Walking a Small Helical Binder Across an AlpA Family Protein

The target is an AlpA family phage regulatory protein from Flavobacterium sp., shown here as a sequence that may be only one domain of it.

Target sequence: MKPVKILRLPEVLERYGKKETSYREAMASGLVPMFVQLGGRSVGVPEHELDQVIRARIAGLSDDEIRKLVTRIHEERARIAAELIGGAA

Starting binder, a 94-residue minibinder: GDDADELFAELVEALNEDDRFSDLANDEKFRWPIEYMRDAIRSVEENGDEEAILAVFRTLLQWFAYNFFYDNEELAEEFIRLVERVIERYRREQ

Folding the sequences together gives this model.
Amino acid sequence: MKPVKILRLPEVLERYGKKETSYREAMASGLVPMFVQLGGRSVGVPEHELDQVIRARIAGLSDDEIRKLVTRIHEERARIAAELIGGAA
Amino acid sequence: GDDADELFAELVEALNEDDRFSDLANDEKFRWPIEYMRDAIRSVEENGDEEAILAVFRTLLQWFAYNFFYDNEELAEEFIRLVERVIERYRREQ
């Protein structure tokens, strides 16, 4: 199993190249992964998920193609939750 | 499947009954996150029992609340309470 790194908000915004307001607008449009909660008021984004979206932008994918990518990212989060909640033996 | 559709139909009904949230399902900016969560629940319901499905439902909607009401903790907490009422109603109907 590969280690998972969750980027904290300042690094997410630095890598994405925009301010928090812009990230949240993109999030509402389905163009970036939603934040994960880390406890308290702390949020982040898994590095591999943000990397996928940034690479999609670099490759010139359309907004519709990026929305499909982000949808798949969130579906994987749901599968992880179901596995951990329902698959615990 | 039917469980995801029923849960989200009850959620949408509950949201529409509350003036604080009634615009949510009709606002283009917020429609995409709701559709993603419903589709995510559908992807797991074939293999989960009812309580696992409800736990995933709760988890995803708490995650939604903290993402979309980030600047209004009271509103986020009220949304979470609404989700718990939807879960309880769904359990009673089973």
């Amino acid at each position: 199993m590969k280690p998972v790194k969750i980027l904290r908000l300042p690094e997410v915004l630095e890598r994405y190249g925009k301010k928090e307001t812009s990230y949240r607008e993109a999030m509402a449009s389905g163009l970036v992964p939603m934040f994960v909660q880390l406890g308290g008021r702390s949020v982040g984004v898994p590095e591999h998920e943000l990397d996928q979206v940034i690479r999609a932008r670099i490759a010139g994918l359309s907004d519709d193609e990026i929305r499909k990518l982000v949808t798949r990212i969130h579906e994987e989060r749901a599968r992880i939750a179901a596995e951990l909640i329902g698959g615990a033996a | 499947g039917d469980d995801a559709d029923e849960l989200f139909a009850e959620l949408v009904e509950a949201l529409n009954e509350d003036d604080r949230f009634s615009d949510l399902a009709n606002d283009e900016k917020f429609r995409w996150p709701i559709e993603y969560m419903r589709d995510a629940i559908r992807s797991v319901e074939e293999n989960g029992d009812e309580e696992a499905i409800l736990a995933v439902f709760r988890t995803l909607l708490q995650w939604f609340a903290y993402n979309f009401f980030y600047d209004n903790e009271e509103l986020a907490e009220e949304f979470i309470r609404l989700v718990e009422r939807v879960i309880e109603r769904y359990r009673r109907e089973q």

Every structure described here was modelled by computer, and every effect on binding was predicted from those modelled interfaces; nothing was measured.

After P33R + E73Y, the binder was predicted to bind as before, so the parent, meaning the best design so far, was kept. P33 sits on the binder's helix 3 and E73 at the start of helix 5. In the parent, P33 only grazed the target's A28, while R33 reached further: its side chain hydrogen-bonded to the backbone of the target's M27 and lay against A28 and M34. At the other site, E73 had been lightly touching the target's R41, and Y73 made no lasting contact. The binder's F68 also lost its packing on A28. The new arginine contacts may simply have been offset by these losses.

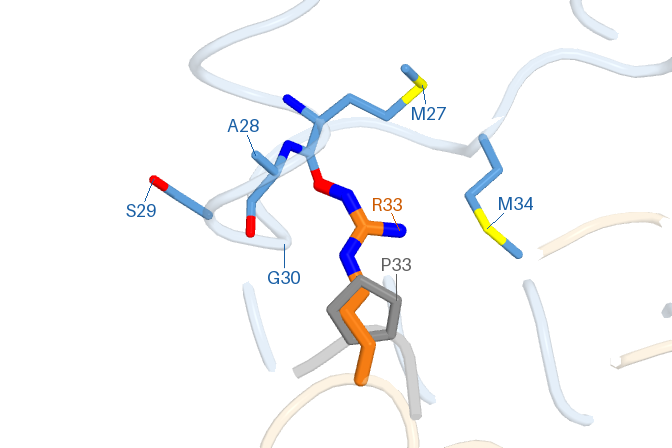
P33R in close-up, with the old side chain in gray, the new one in orange and the target's M27, A28, S29, G30 and M34 in blue. Only one of the repeated predictions is pictured each time, with dashes for its possible hydrogen bonds; the text follows the consensus of the predictions, so the two can differ.

Note on V44M + Y66K: predicted binding stayed put, and the parent was retained. V44, on helix 3, packed on the target's A78, R79 and A82; M44 kept only A82. Y66, on helix 4, lay against the target's Q37, and K66 did the same. Methionine is still hydrophobic, and lysine's long chain can still cover a neighbor, which may be why neither change was costly overall.

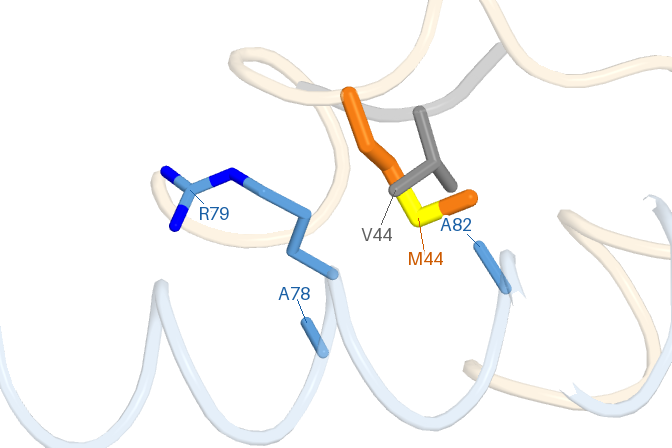
V44M in close-up, beside the target's A78, R79 and A82.

The A55N + N67E mutant was classed, by prediction, as affinity-reducing, and the parent stood. Both residues are on helix 4. A55 had packed on the target's I85. N67 had done much more: its backbone hydrogen-bonded to the target's R24, its side chain hydrogen-bonded to the backbone of F35, and it packed against M27, M34 and F35. The model could not place either new side chain reliably, so the replacement contacts are unknown. Asparagine is a polar partner for greasy I85, and glutamate swaps a neutral amide for a negative charge; either could have hurt, and the pair does not say which did.

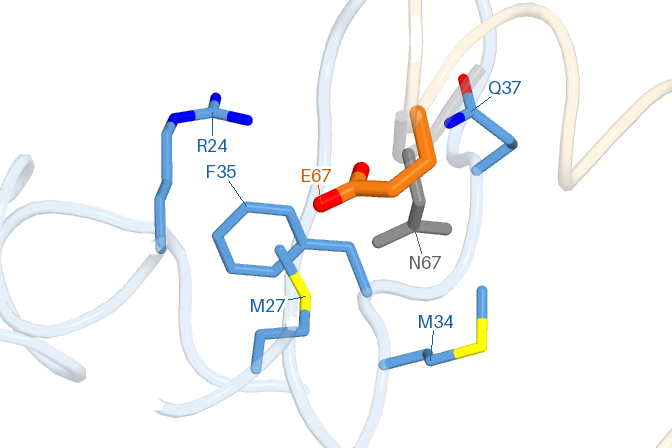
N67E in close-up, with the target's R24, M27, M34, F35 and Q37.

Had Y70W been adopted, the target would, by prediction, have been held equally tightly; the parent was left unchanged. Y70 lies in the loop after helix 4, where its side chain packed on the target's R24. The position of W70 was uncertain in the model, so its contacts cannot be listed. Both residues are large and aromatic, which plausibly explains why the exchange was tolerated.

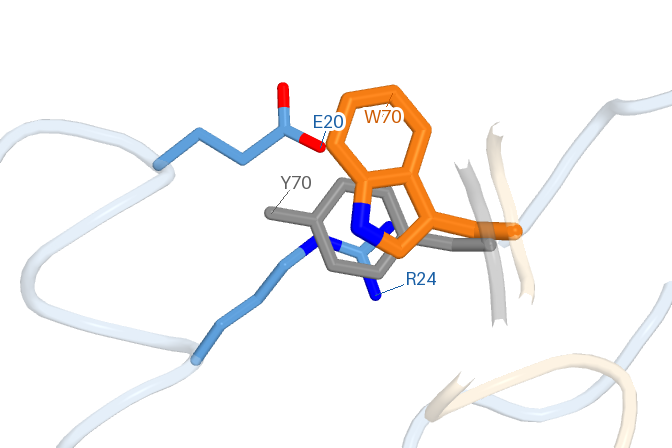
Y70W in close-up, near the target's E20 and R24.

The F69P variant was predicted to bind the target worse, and it was set aside. F69 is in the same loop and had no lasting contact with the target, so no lost contact accounts for the result. P69 was not confidently placed either. Proline restricts the backbone and has no backbone N-H to donate, so it may have disturbed the loop that presents Y70.

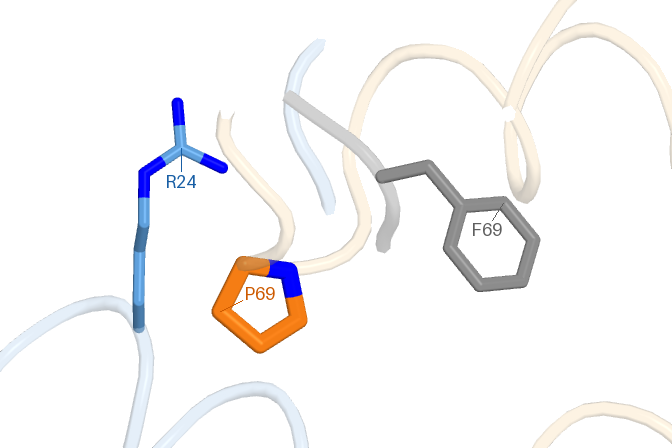
F69P in close-up, the variant laid onto the earlier design's pose, with the target's R24.

After P33A + Y70E, the binder was predicted to bind more loosely, and the parent was kept. P33 had only brushed the target's A28, whereas Y70 packed on R24. Neither A33 nor E70 had a dependable modelled position. Glutamate carries the charge opposite to R24's, which might look attractive on paper, but it gives up the broad aromatic ring. That loss may matter more here, though the alanine at position 33 could have contributed.

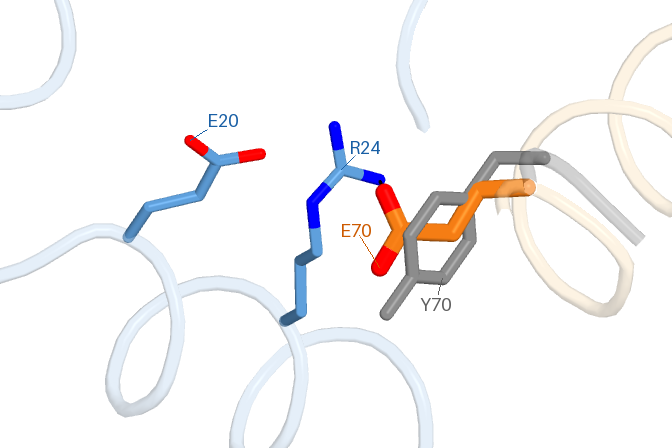
Y70E in close-up, near the target's E20 and R24.

Note on V83T: predicted binding stayed put, and the parent carried on. V83 is on helix 5 and had no steady contact with the target; T83 had none either. A modest change in polarity, at similar size and away from the interface, would be expected to do little.

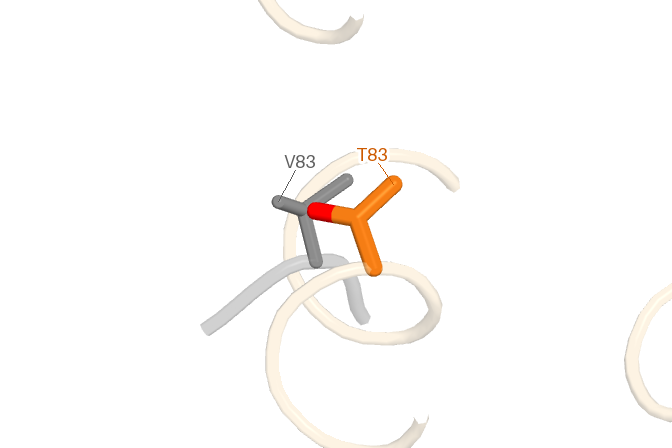
V83T in close-up, where no target residue is close enough to be drawn.

The T59W + L60W mutant was classed, by prediction, as affinity-reducing, so it was not carried forward. These neighbors on helix 4 touched the target only lightly, T59 at I85 and L60 at A78. The model gave no trustworthy position for either tryptophan. Two large side chains side by side may have been more than the space could hold, but the predictions do not show which of them mattered.

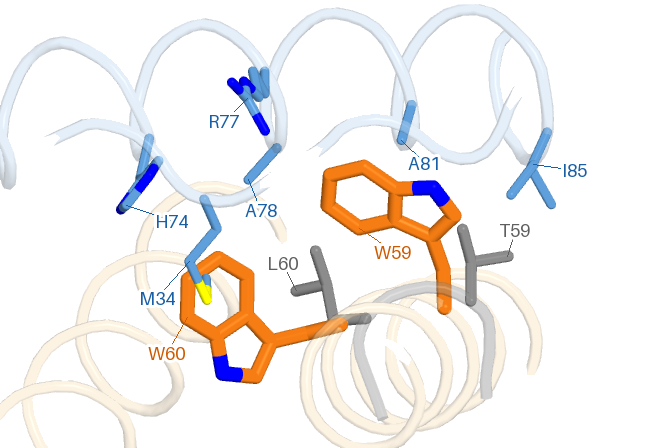
T59W and L60W in close-up, with the target's M34, H74, R77, A78, A81 and I85.

With K29T + W63N adopted, the target was predicted to be held far more tightly, and this candidate became the new parent. Residue 29, in the loop before helix 3, grazed the target's A28 both before and after. On helix 4, W63 had packed on the target's R77, while N63 sat lightly among M34, F35, V36, Q37 and R77. The binder's D39 also came close to the target's E75, a pairing of two negative charges that should be unfavorable. A compact polar side chain may suit the mixed surroundings of position 63 better than a bulky ring, but the two substitutions were never separated, so the credit stays shared.

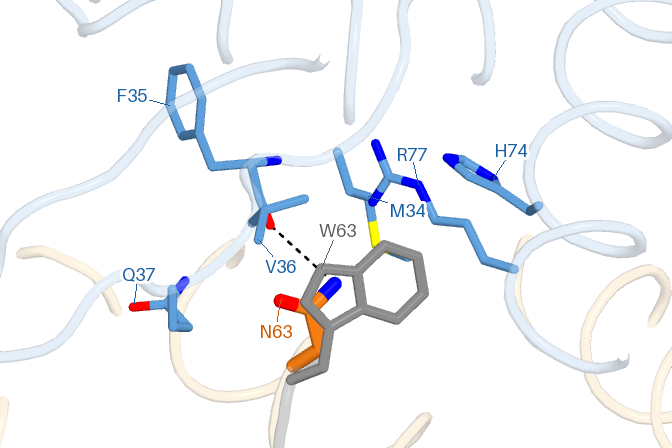
W63N in close-up, with the target's M34, F35, V36, Q37, H74 and R77.

The V44T + N63L variant was predicted to bind the target far worse, and the parent was kept. In this parent, V44 packed on the target's A82, and N63 had its light contacts around Q37. Neither T44 nor L63 could be placed with confidence. Each exchange runs against its surroundings, adding polarity beside an alanine and removing it beside a glutamine. Either mismatch, or both, could lie behind the drop.

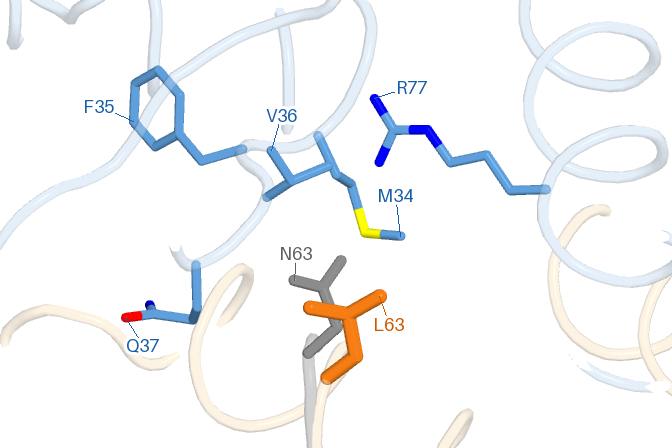
N63L in close-up, with the target's M34, F35, V36, Q37 and R77.

After N67H, the binder was predicted to bind far more loosely, and the parent remained. This substitution came alone, so the predicted loss belongs to position 67. The asparagine had been hydrogen-bonding through its backbone to the target's R24 and through its side chain to the backbone of F35, while packing on M27, M34 and F35. H67 had no reliable modelled position. Histidine is also polar, so polarity alone does not seem to be enough; the small amide of asparagine probably fits in a way the larger ring does not.

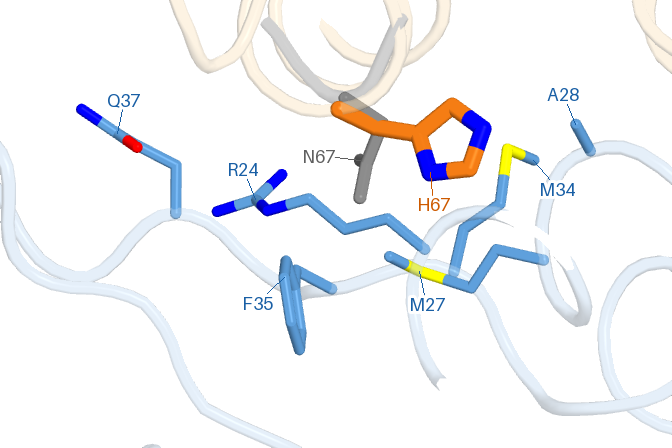
N67H in close-up, with the target's R24, M27, A28, M34, F35 and Q37.

Note on Y36R: predicted binding went up, and R36 was carried into the new parent. Y36, on helix 3, had packed on the target's M34 and H74; R36 packed on T71 instead. Two things changed nearby. The binder's N63 gained a hydrogen bond to the target's Q37, and D39 was no longer crowded against the like-charged E75. Relief of that repulsion may be part of the gain, since the arginine's own contacts were no more extensive than the tyrosine's.

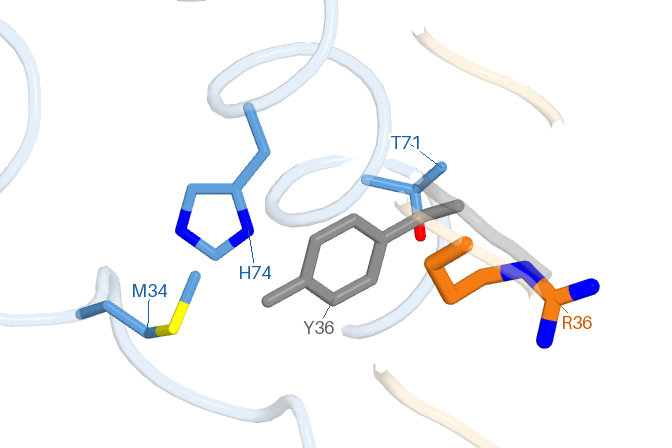
Y36R in close-up, with the target's M34, T71 and H74.

The A52T + Q62R mutant was classed, by prediction, as strongly affinity-enhancing, and both substitutions joined the parent. Both sites are on helix 4. A52 had lightly touched the target's I85 and G86, while T52 packed on A82, I85 and G86. Position 62 had no steady target contact with either residue. Threonine's extra bulk probably filled space that alanine left open, although a contribution from R62 cannot be excluded.

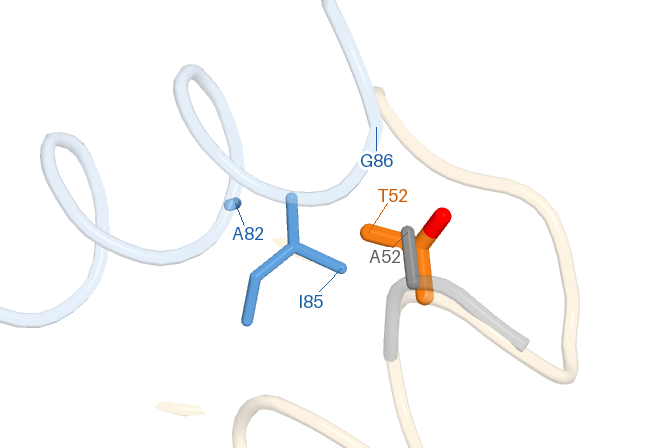
A52T in close-up, with the target's A82, I85 and G86.

Had N67Q + Y70E been adopted, the target would, by prediction, have been held far more weakly, so the parent was kept. N67 was still making its hydrogen bonds to R24 and F35 and packing on M27, M34 and F35, and Y70 still lay on R24. Neither Q67 nor E70 was confidently placed. Glutamine keeps asparagine's amide but on a longer chain, so the length of the side chain may matter at 67. The loss of the aromatic ring at 70 may have added to the damage, and the two effects cannot be divided.

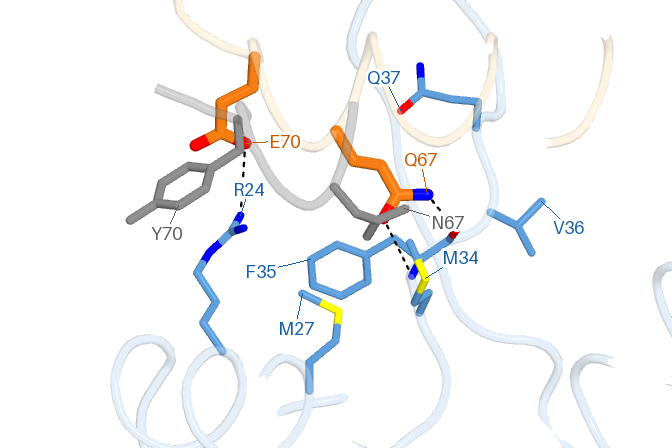
N67Q and Y70E in close-up, with the target's R24, M27, M34, F35, V36 and Q37.

The R36T + D39Q variant was predicted to bind the target better, and it became the parent. Both positions are on helix 3. R36 had packed on the target's T71, and T36 packed on H74. D39 had lightly touched E75, whereas Q39 packed on T71. Around them, W32 exchanged packing on G30 for packing on S29, P33 settled on A28, and S43 took over packing on E75 from A40. Removing a negative charge near the negatively charged E75 is a plausible help, but the threonine arrived at the same time and may share the credit.

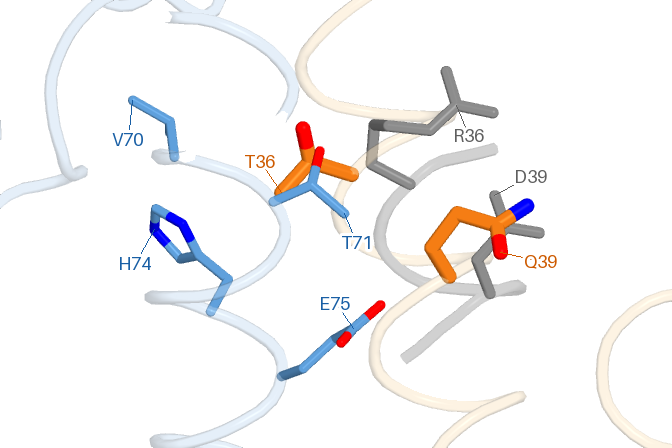
R36T and D39Q in close-up, with the target's V70, T71, H74 and E75.

After L60F + E73D, the binder was predicted to bind as before, and the parent was not replaced. L60 had only skimmed the target's A78, while F60 packed on H74, R77 and A78. At position 73, aspartate kept the salt bridge that glutamate had formed with the target's R41. T36 exchanged its packing on H74 for hydrogen bonds to T71 and H74, and A40 packed on H74. The preserved charge pair fits an unchanged result, but the contacts do not explain why the additional phenylalanine packing brought no predicted gain.

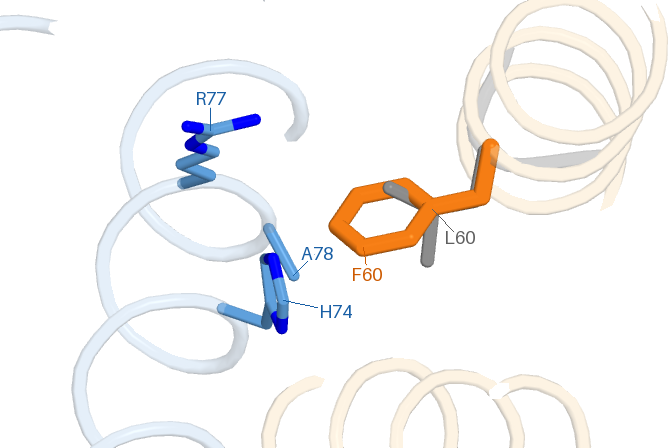
L60F in close-up, with the target's H74, R77 and A78.

Note on W32E + S43W: predicted binding went down sharply, and the parent stood. On helix 3, W32 had packed on the target's S29 and R67, and E32 only grazed them. S43 had packed on E75, while W43 turned to R79. T36 gained packing on T71 and L60 on A78, but P33 lost A28, Q39 lost T71 and V44 lost A78. Glutamate could in principle pair with R67, yet no salt bridge appeared in the model, so the loss of the broad tryptophan surface is a reasonable suspect. The bulky W43 is another.

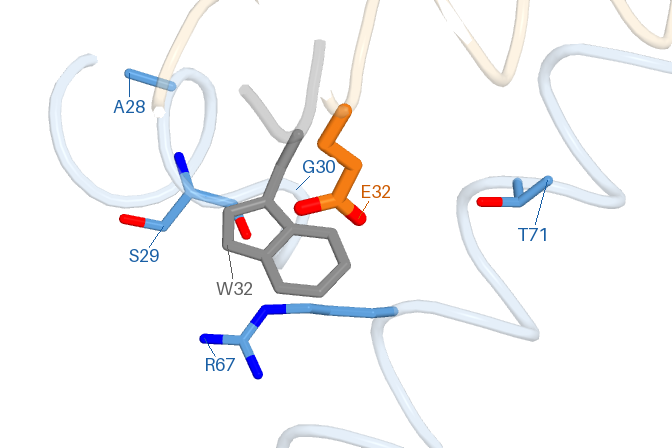
W32E in close-up, with the target's A28, S29, G30, R67 and T71.

The A40V + S43G mutant was classed, by prediction, as strongly affinity-reducing, and the parent was kept. A40 had lightly touched the target's H74, E75 and A78; V40 packed on H74 and E75. S43 had packed on E75, and G43, with no side chain, made no steady contact. T36 moved its packing from H74 to T71, and V44 lost its packing on R79. Glycine also tends to loosen a helix, which may have contributed, though valine's added bulk at 40 is not cleared.

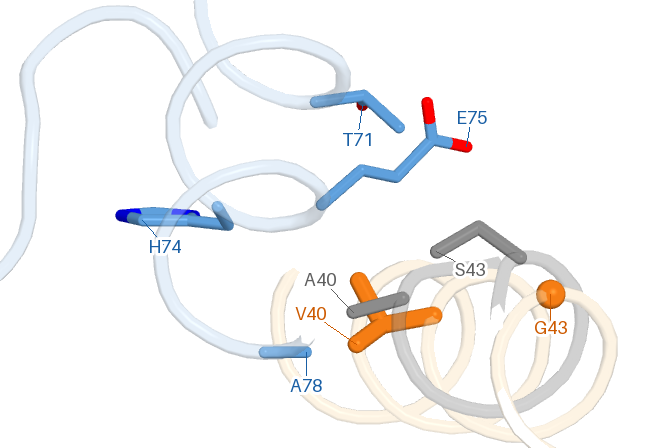
A40V and S43G in close-up, with the target's T71, H74, E75 and A78.

With S43M + L60Y adopted, the target was predicted to be held far more weakly, and the parent was again retained. M43 packed on both E75 and R79, where S43 had packed on E75 alone. Y60 packed on M34, where L60 had grazed A78. Elsewhere, W32 gained a side-chain hydrogen bond to the backbone of A28 and packing on G30 and H74, but lost R67; P33 lost A28 and T36 lost H74. More contacts did not mean better predicted binding. The larger side chains may have shifted helix 3 from a favorable arrangement, but which one was responsible is unresolved.

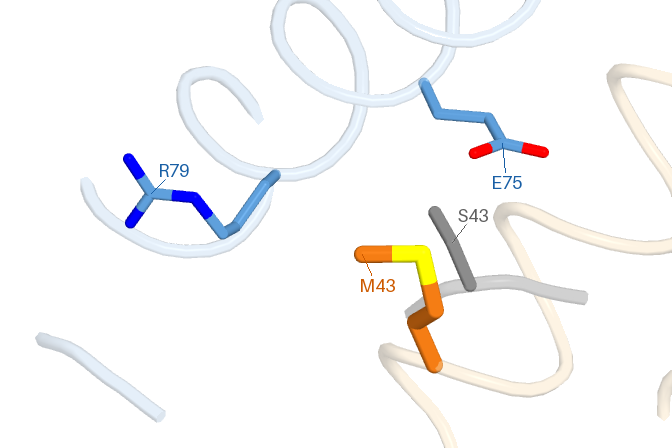
S43M in close-up, with the target's E75 and R79.

The best design overall was therefore the parent that arose with R36T + D39Q. Relative to the starting binder it carries K29T, Y36T, D39Q, A52T, Q62R and W63N. It was predicted to bind far better than the start, and its interface was modelled with confidence.

Best design: GDDADELFAELVEALNEDDRFSDLANDETFRWPIETMRQAIRSVEENGDEETILAVFRTLLRNFAYNFFYDNEELAEEFIRLVERVIERYRREQ

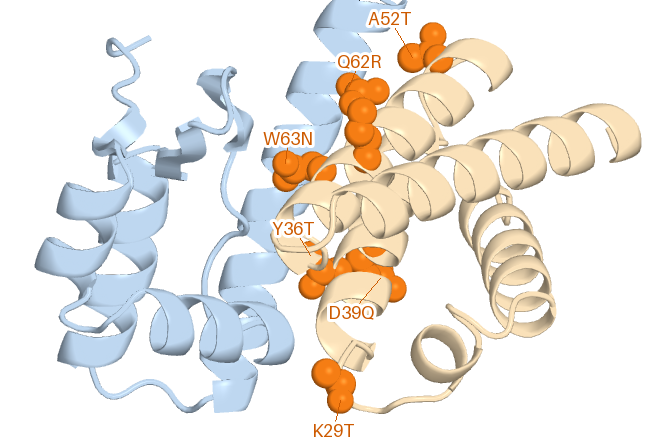
The whole complex of the best design, with the target in pale blue, the binder in pale orange and the side chains that differ from the start as orange spheres.

What the predictions favor is a binder whose helices 3 and 4 carry most of the interface, with a different kind of side chain at each part of it. The clearest requirement is asparagine at 67, where it meets the target's R24, M27, M34 and F35. Histidine alone was predicted to be far worse, and glutamate and glutamine both appeared in losing pairs. Near it, position 70 favors a large aromatic residue over R24: tryptophan was predicted to match tyrosine, while glutamate appeared only in weaker pairs. Proline is best avoided at 69.

On helix 3, tryptophan at 32 covers S29 and R67, and its one replacement, glutamate, came in a far weaker pair. Facing T71, H74 and E75, the best design uses threonine at 36, glutamine at 39 and serine at 43. A negative charge near E75 looks unwise. Tryptophan, glycine and methionine at 43 all came in far weaker candidates, though never alone, so keeping the small serine is the cautious choice.

Where helices 3 and 4 meet the target's A78, A82 and I85, hydrophobic or compact side chains are favored: valine at 44 and 56, alanine at 55 and threonine at 52. Methionine at 44 was tolerated in its pair, while threonine there came in a far weaker one. At 63, asparagine suits the polar Q37 and the backbone of F35, to both of which it hydrogen-bonds in the best design; leucine came in a far weaker pair. An acidic residue at 73 can pair with R41, but a pair that removed it was predicted to do no harm, so that salt bridge looks helpful rather than essential. The broader lesson is to match charge, size and polarity at each position, and not to expect a larger side chain or an additional contact to improve binding by itself.